# Shaping an antibody to a propanediol dehydratase reactivation protein

Target sequence: MESNHNLPAIVITTLGCHISEWQHVLLGIEEEGIPWVVQEQEAGEVIYQAWLAASRSPLLVGIACDREKLIVHYKNLPHQRRFLR

Starting antibody Fv: VH: DVQLQESGPSLVKPSQTLSLTCSVTGDSVSSDGWSWIRKFPGNRLEYMGYVIYYEYTRYNPSLKSRISITRDTSKNQYYLDLNSVTTEDTATYYCANLAFEYWGQGTLVTVSA VL: DIVLTQSPATLSVTPGNSVSLSCRASQSVYKNLHWYQQKSHESPRLLIKFASTLESGIPSRFSGSGSGTDFTLSINSVETEDFGMYFCQQVSSFPFTFGGGTKLEIK

Here is the predicted structure of the unmutated complex.
């Protein structure tokens, strides 16, 4: 299963990193009670994968991260957020 | 249904700037990411780059900063500018969304003196 | 850049027979690989996304398999409308790259 468009969750794609490496950025999401699911990949283009994660999310928010940066993408909104490690 | 259509000149002289337009219907240009791809004689495809809103762009290094991809939400269009063209830039140019679900029909651009 | 090598370059087939087309990547692209059909004077048509997911509206005789470096597009019982060029594309590492194509032609 490459994606899960039916989950009421933010989709997070990790690209050769563990989600715990970005825990400091994701703490606010967890404390707000917003569900997420993680899809692990060994590598990928982070901006493209954030876009795709948003397209797969019923909440229209996608996140992708590698070891250097984390991208938050909002489907159908005119902005994207970037975090550096 | 989303539709894309390329437009622009079919003939460009060497050293000039190639400028193409992709007109988008059936969706807002601000709701997706948008690509330019070209196909050279001999069936070699090259991904040129993409734009996501706010000029969040990424370009193939092979184009050595000659490329610019921009968009205009009021006209629902996005654009390709390729500077300092040579005969090696002769190709069919395609616009497509970032997920590659929708493609324009393509436009042949010949670079010739 | 990740190089995708497609084989064979040309595949001649009688309609009704099944075929398989190969795409090999110079390094792992995981499942981040798409397959396209392009007929003469047409734009590319997405067939298979992410190695194995059939795009909406594509006939079920098309299927994709593989991960990592070795990928296969299969066409079960080729129809006359299937002749044309087939390309693979990786979307794992920027810049995205395409294979050189396989021409499927009538025997």
């Amino acid at each position: 299963m490459e994606s899960n468009h039916n989950l009421p969750a933010i989709v997070i794609t990790t690209l050769g990193c563990h989600i715990s490496e970005w825990q400091h950025v994701l703490l606010g999401i967890e404390e707000e009670g917003i569900p997420w699911v993680v899809q692990e990949q060994e590598a990928g283009e982070v901006i493209y994968q954030a876009w795709l994660a948003a397209s797969r999310s019923p909440l229209l928010v996608g996140i992708a991260c590698d070891r250097e940066k984390l991208i938050v993408h909002y489907k159908n909104l005119p902005h994207q957020r970037r975090f550096l490690r | 249904d989303v539709q894309l259509q390329e437009s622009g000149p079919s003939l460009v002289k060497p050293s000039q700037t190639l400028s193409l337009t992709c007109s988008v219907t059936g969706d807002s240009v601000s709701s997706d990411g948008w690509s330019w791809i070209r196909k050279f004689p001999g069936n070699r495809l090259e991904y040129m780059g993409y734009v996501i809103y706010y000029e969040y762009t990424r370009y193939n290094p092979s184009l050595k900063s000659r490329i610019s991809i921009t968009r205009d939400t009021s006209k629902n269009q996005y654009y390709l500018d390729l500077n300092s063209v040579t005969t090696e830039d002769t190709a069919t140019y395609y616009c497509a969304n970032l997920a590659f679900e929708y493609w324009g029909q393509g436009t042949l651009v010949t670079v010739s003196a | 850049d990740i190089v995708l090598t497609q084989s064979p370059a040309t595949l001649s087939v009688t309609p009704g027979n099944s075929v398989s087309l190969s795409c090999r990547a110079s390094q792992s692209v995981y499942k981040n690989l798409h397959w396209y059909q392009q007929k003469s004077h047409e734009s590319p048509r997405l067939l298979i996304k992410f190695a194995s997911t059939l795009e909406s509206g594509i006939p079920s005789r098309f299927s994709g398999s593989g991960s990592g470096t070795d990928f296969t597009l299969s066409i079960n019982s080729v129809e006359t409308e299937d002749f044309g060029m087939y390309f693979c594309q990786q979307v794992s590492s920027f810049p995205f790259t395409f294979g050189g194509g396989t021409k499927l032609e009538i025997k």

The target came from the propanediol dehydratase reactivation protein of Enterobacteriaceae. Its site combined a helical face (I47, Y48, Q49, W51, L52, S55), a nearby stretch from Q41 to E45, and a region from H73 to R82 that was mostly loop. Antibody residues are labelled heavy or light and numbered sequentially along each chain; unlabelled residues belong to the target. All structures and changes in binding came from computation, not experiment.

## Design 1

Heavy D32N with light F50M ranked worse than the starting antibody. Heavy D32 had rested against W51, and light F50 against L52 and R56. The new complex could not be modelled reliably, so the cause remained unknown.

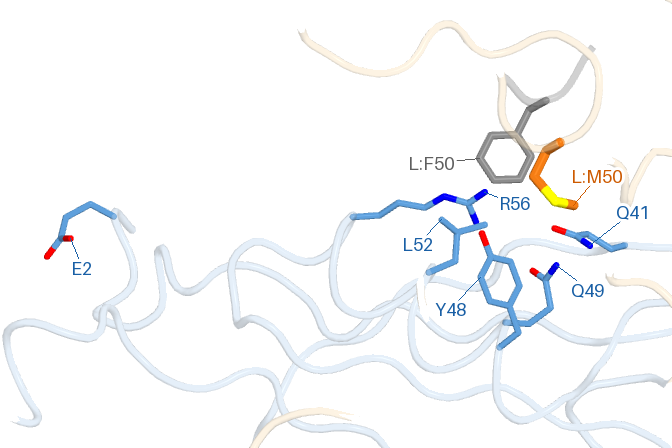
Light F50M near Y48, Q49, L52 and R56, with the old side chain gray, the new one orange and target residues blue. In every panel, a dashed line is a polar contact in that particular model; only those that persist from model to model count as bonds in the text.

## Design 2

Light Y30H, K49R and F96W came out far behind the start in the prediction. Light Y30 had covered E42 and A43, light F96 had met Y48, and light K49 had lacked a steady partner. Again, no dependable arrangement emerged to explain the result.

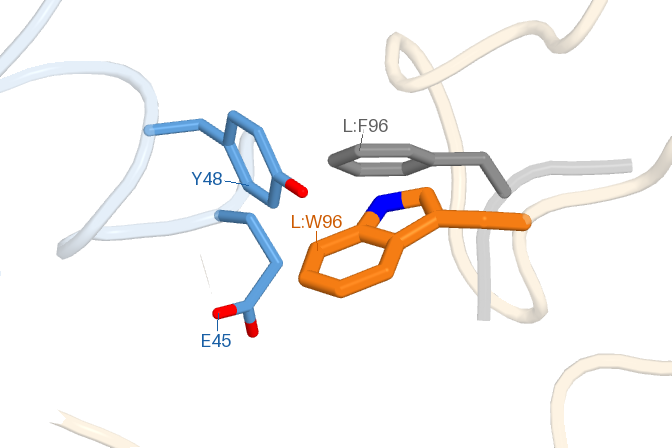
Light F96W beside E45 and Y48.

## Design 3

Heavy Y56E and A99I with light K49R were expected to enhance affinity, making this the best design so far. Heavy I99 lay against Y48, W51 and L52, plausibly filling hydrophobic space where alanine had only grazed Y48. Heavy E56 traded packing on Q80 for a salt bridge to R82, while light R49 brushed the helix. Heavy D27 and D32 also paired with K75.

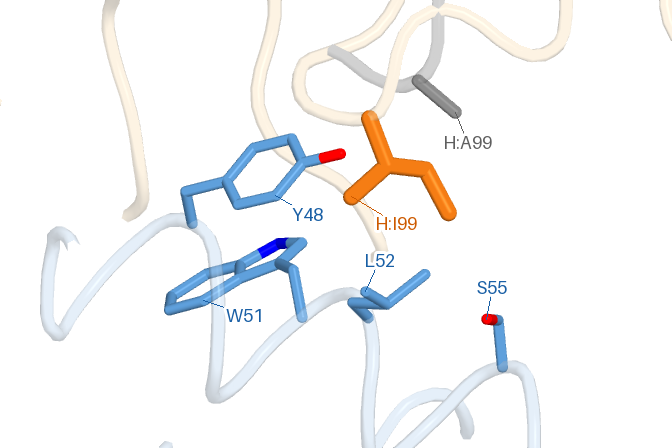
Heavy A99I among Y48, W51, L52 and S55.

## Design 4

Heavy D32S and E56Y with light F50I were expected to reduce affinity sharply. Light I50 still met L52, but the salt bridges to K75 and R82 disappeared, suggesting that neutral side chains served these basic residues less well.

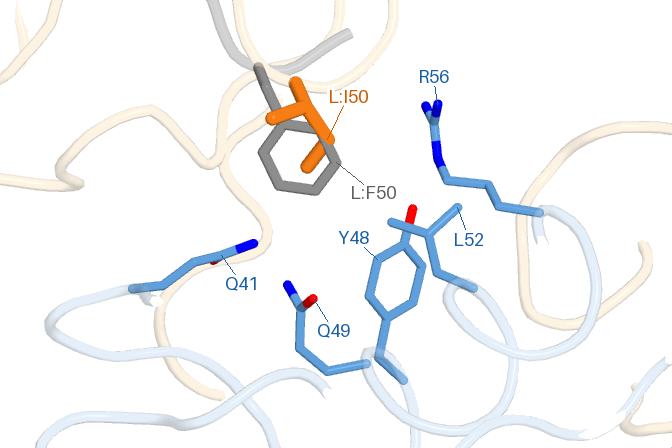
Light F50I near Y48, Q49 and L52.

## Design 5

With heavy D32N and Y53F and light Y30I, the antibody was far less likely to bind, by the model. Heavy F53 and light I30 kept their predecessors' packing. However, heavy D27 and N32 made no salt bridge to K75, and heavy L98 left Y48, losses that may have contributed.

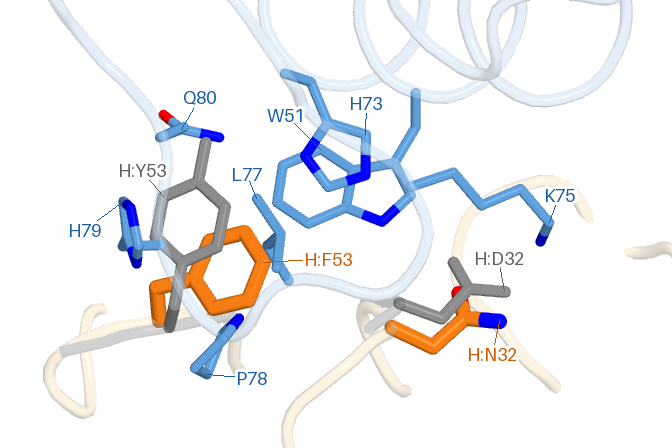
Heavy Y53F and D32N near W51, H73, K75 and H79.

## Design 6

Heavy Y53R with light Y30F left predicted affinity about the same, and neither was kept. Heavy R53 retained W51 but exchanged packing on H73, H79 and Q80 for a hydrogen bond to the V72 backbone. Light F30 still covered E42 and A43, suggesting that the hydroxyl was dispensable.

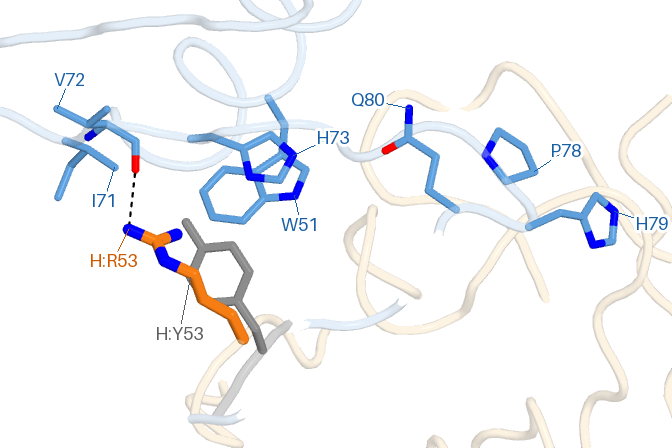
Heavy Y53R near W51, V72 and H73.

## Design 7

Heavy Y53W with light Y30R and V91L ranked far worse. The original residues had contacted W51 and the H79 loop, E42 and A43, and Y48, respectively. Larger side chains might have crowded the interface, but the modelled complex was too uncertain to tell.

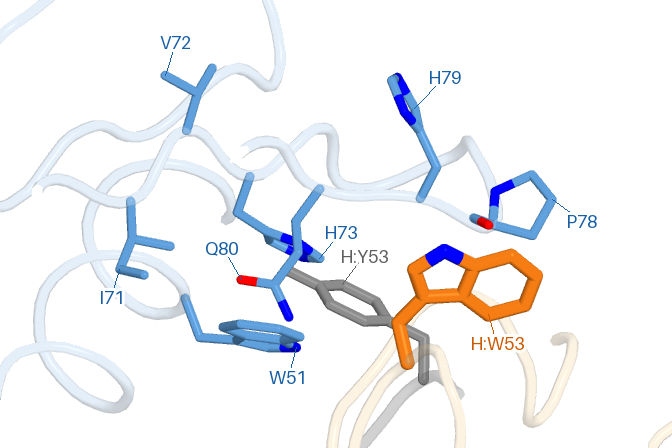
Heavy Y53W near W51, H73, H79 and Q80.

## Design 8

Heavy S31Q, Y54H and E56R were expected to give a weaker binder. Heavy Q31 gained a hydrogen bond to the N76 backbone, but heavy H54 lost tyrosine's bond to H79. Heavy R56 found no steady partner; replacing R82's acidic partner with a like charge probably hurt.

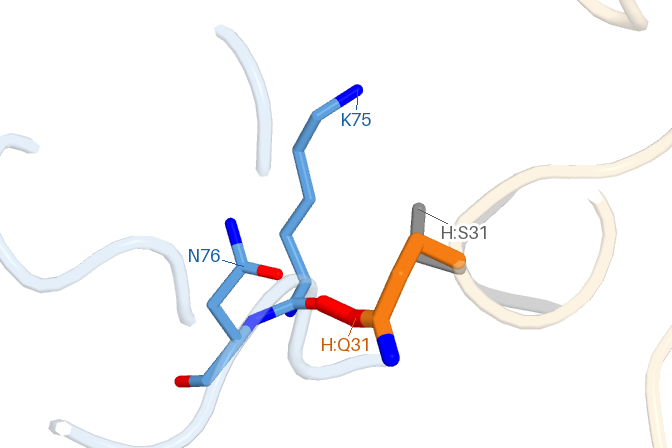
Heavy S31Q beside K75 and N76.

## Design 9

Heavy S30A with light Y30H and S92N came out ahead in the prediction and became the best design so far. Heavy A30 settled against P78, a nonpolar match, and light H30 preserved ring packing on E42 and A43. Light N92 hydrogen-bonded to E45 where serine had made only glancing contact; because the bond joined backbones, any side-chain effect was probably indirect.

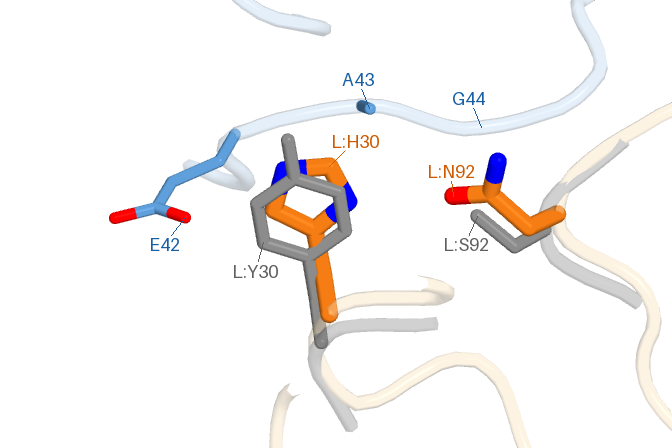
Light Y30H and S92N near E42, A43 and G44.

## Design 10

Heavy G33L, Y54R and E56D ranked worse. Heavy L33 added packing on W51 and H73, but heavy I52 lost W51 and heavy R54 only grazed H79. Heavy D56 kept glutamate's charge yet lost both Q80 and R82, probably because aspartate was too short.

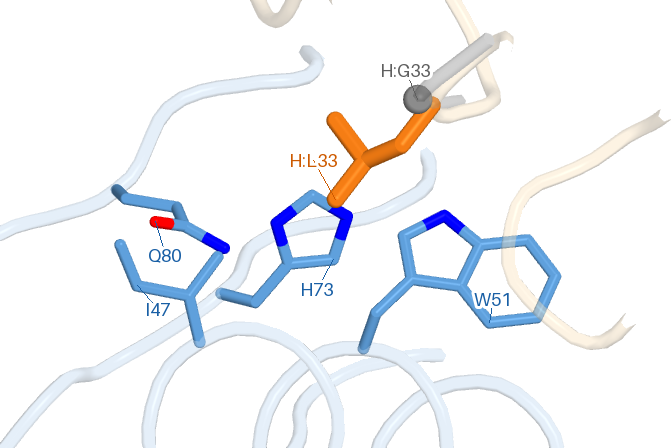
Heavy G33L near I47, W51 and H73.

## Design 11

Heavy Y53M with light F96W was expected to bind more strongly, and became the best design so far. Heavy M53 kept tyrosine's contacts with P78 and H79 and added W51 and Q80, perhaps helped by its flexibility. Light W96 offered a broader ring to the same E45 and Y48. It had also appeared in design 2, which showed how little a combined outcome said about one substitution.

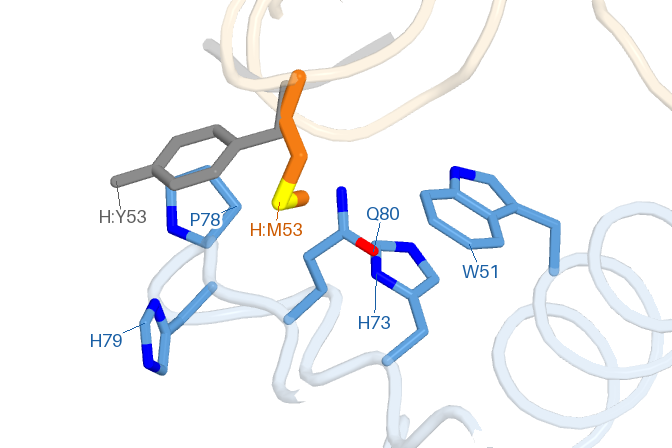
Heavy Y53M among W51, P78, H79 and Q80.

## Design 12

Heavy D27S and A30G made little difference to the ranking and were not kept. Serine gave up the K75 salt bridge, and glycine loosened the contact with P78. Neither interaction seemed essential here.

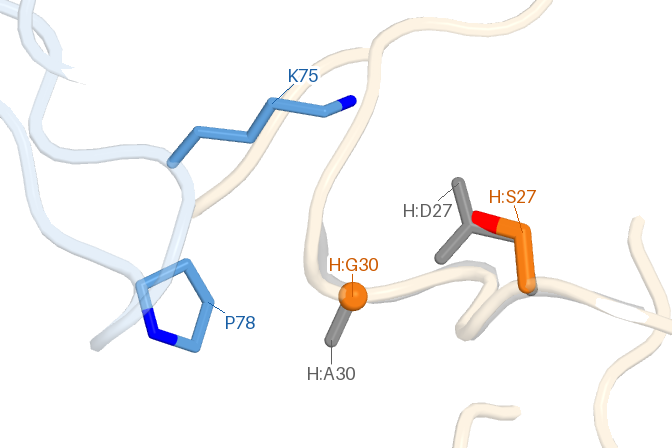
Heavy A30G and D27S near K75 and P78.

## Design 13

Heavy G33I and F100Y with light F94I were expected to weaken binding greatly. Heavy I33 pressed on W51 while heavy M53 lost it, echoing the apparent competition in design 10. Heavy Y100 left Y48 for S55 and K75, and light I94 touched E45 without the former backbone hydrogen bond.

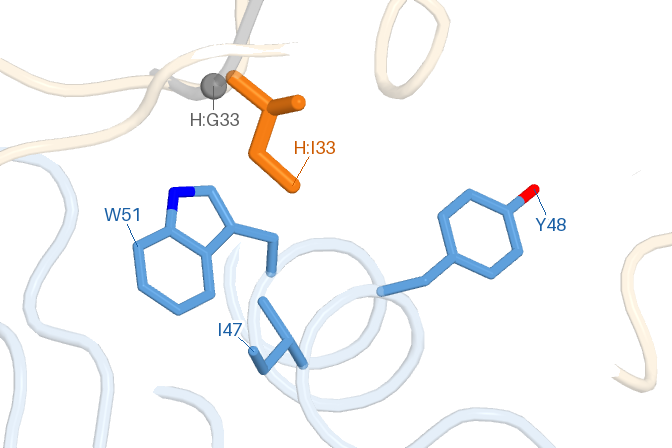
Heavy G33I near I47, Y48 and W51.

## Design 14

The prediction put heavy D27Q with light H30L far behind. Light L30 still met E42 and A43, but K75 lost its contacts with heavy positions 27, 31 and 32. Since design 12 had tolerated losing heavy D27, the wider retreat from K75 or the missing ring at light 30 seemed likelier causes.

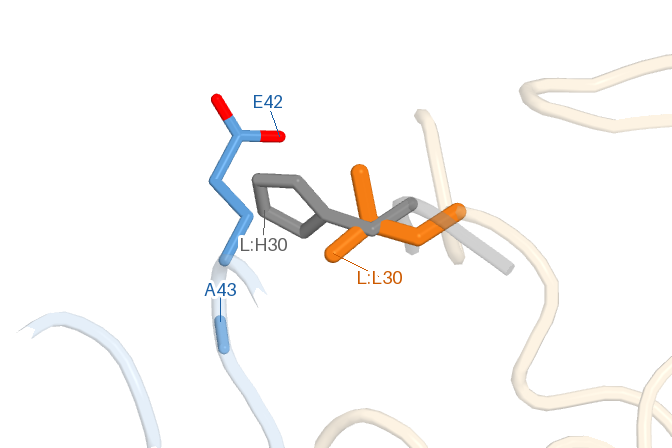
Light H30L beside E42 and A43.

## Design 15

Heavy D32N and L98F with light F50M ranked better, giving a new best design so far. Heavy F98 spanned I47, Y48 and W51, whereas leucine had met only W51. Light M50 kept L52 but released Y48 and Q49. Heavy D27 and N32 no longer paired with K75, and heavy S31 shifted to N76 and L77. The aromatic ring plausibly drove the gain, since the other substitutions had fared worse in design 1, though on a different background.

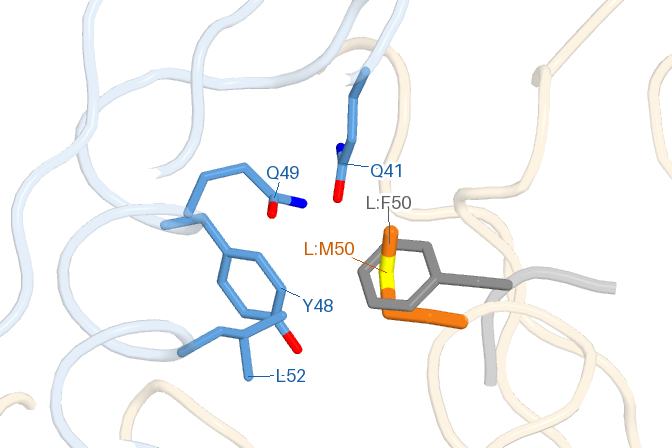
Light F50M near Y48, Q49 and L52.

## Design 16

Heavy I52Y with light M50H and V91S was expected to be a much weaker binder. Heavy Y52 added hydrogen bonds to W51, H73 and Q80, light H50 bonded to Q49, and light S91 still touched Y48. Yet heavy M53 lost W51 and heavy F100 lost Y48, so the new polar contacts may have come at the expense of hydrophobic packing.

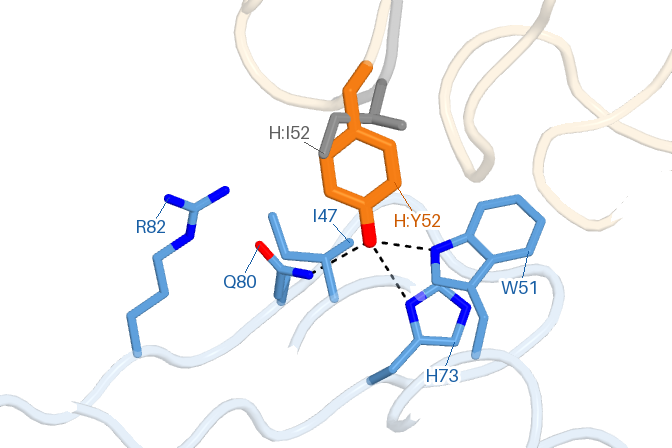
Heavy I52Y among I47, W51, H73 and Q80.

## Design 17

Heavy S31M and M53N made binding less likely, by the model. Heavy M31 touched L77 and P78 but lacked serine's hydrogen bond to the N76 backbone. Heavy N53, apparently too short for W51 and Q80, only skimmed P78. Heavy E101 also lost a salt bridge to K75.

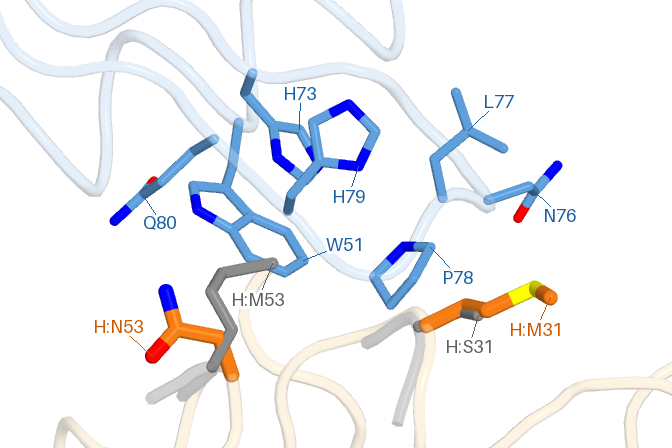
Heavy M53N and S31M near W51, N76, L77 and P78.

## Design 18

Heavy M53Q with light F94Y came out about level in the prediction and was not adopted. Heavy Q53 retained W51 and Q80, exchanged P78 for H79, and hydrogen-bonded to H73, suggesting that reach mattered more than polarity here. Light Y94 preserved the backbone bond to E45.

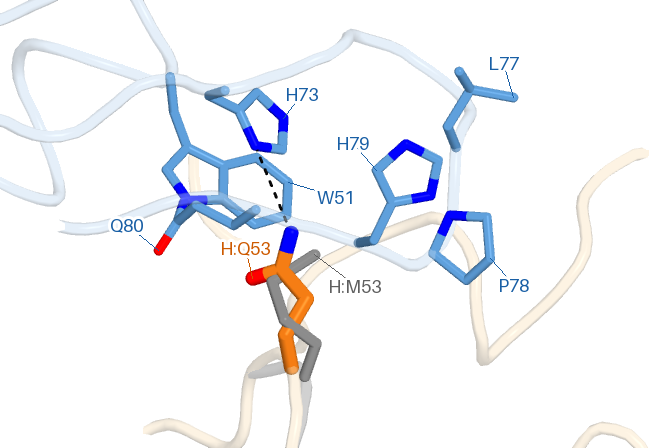
Heavy M53Q near W51, H73, H79 and Q80.

## What the target favored

Design 15 was the overall best, ranking far above the start, with a confidently modelled interface. It carried heavy S30A, D32N, Y53M, Y56E, L98F and A99I, and light Y30H, K49R, F50M, S92N and F96W.

Final sequence: VH: DVQLQESGPSLVKPSQTLSLTCSVTGDSVASNGWSWIRKFPGNRLEYMGYVIMYEETRYNPSLKSRISITRDTSKNQYYLDLNSVTTEDTATYYCANFIFEYWGQGTLVTVSA VL: DIVLTQSPATLSVTPGNSVSLSCRASQSVHKNLHWYQQKSHESPRLLIRMASTLESGIPSRFSGSGSGTDFTLSINSVETEDFGMYFCQQVNSFPWTFGGGTKLEIK

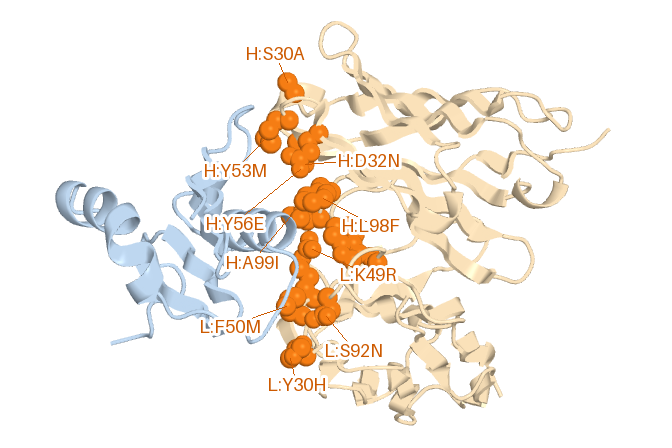
The final complex, with the target pale blue, the antibody pale orange and substituted side chains as orange spheres.

Because substitutions came in groups, individual preferences remained inferences. The predictions favored a hydrophobic core against I47, Y48, W51 and L52: aromatic rings at heavy 98 and 100 and light 96, and aliphatic side chains at heavy 52 and 99 and light 91. Heavy 53 suited a long, flexible residue able to reach W51, and light 30 suited a ring over E42 and A43.

Around this core, the predictions favored complementary charges: heavy E56 for R82, heavy R58 for E45, and an acidic partner for K75, ultimately heavy E101. They argued against shortening or reversing the charge at heavy 56, enlarging heavy G33, and adding hydrogen bonds at the cost of packing on Y48 and W51.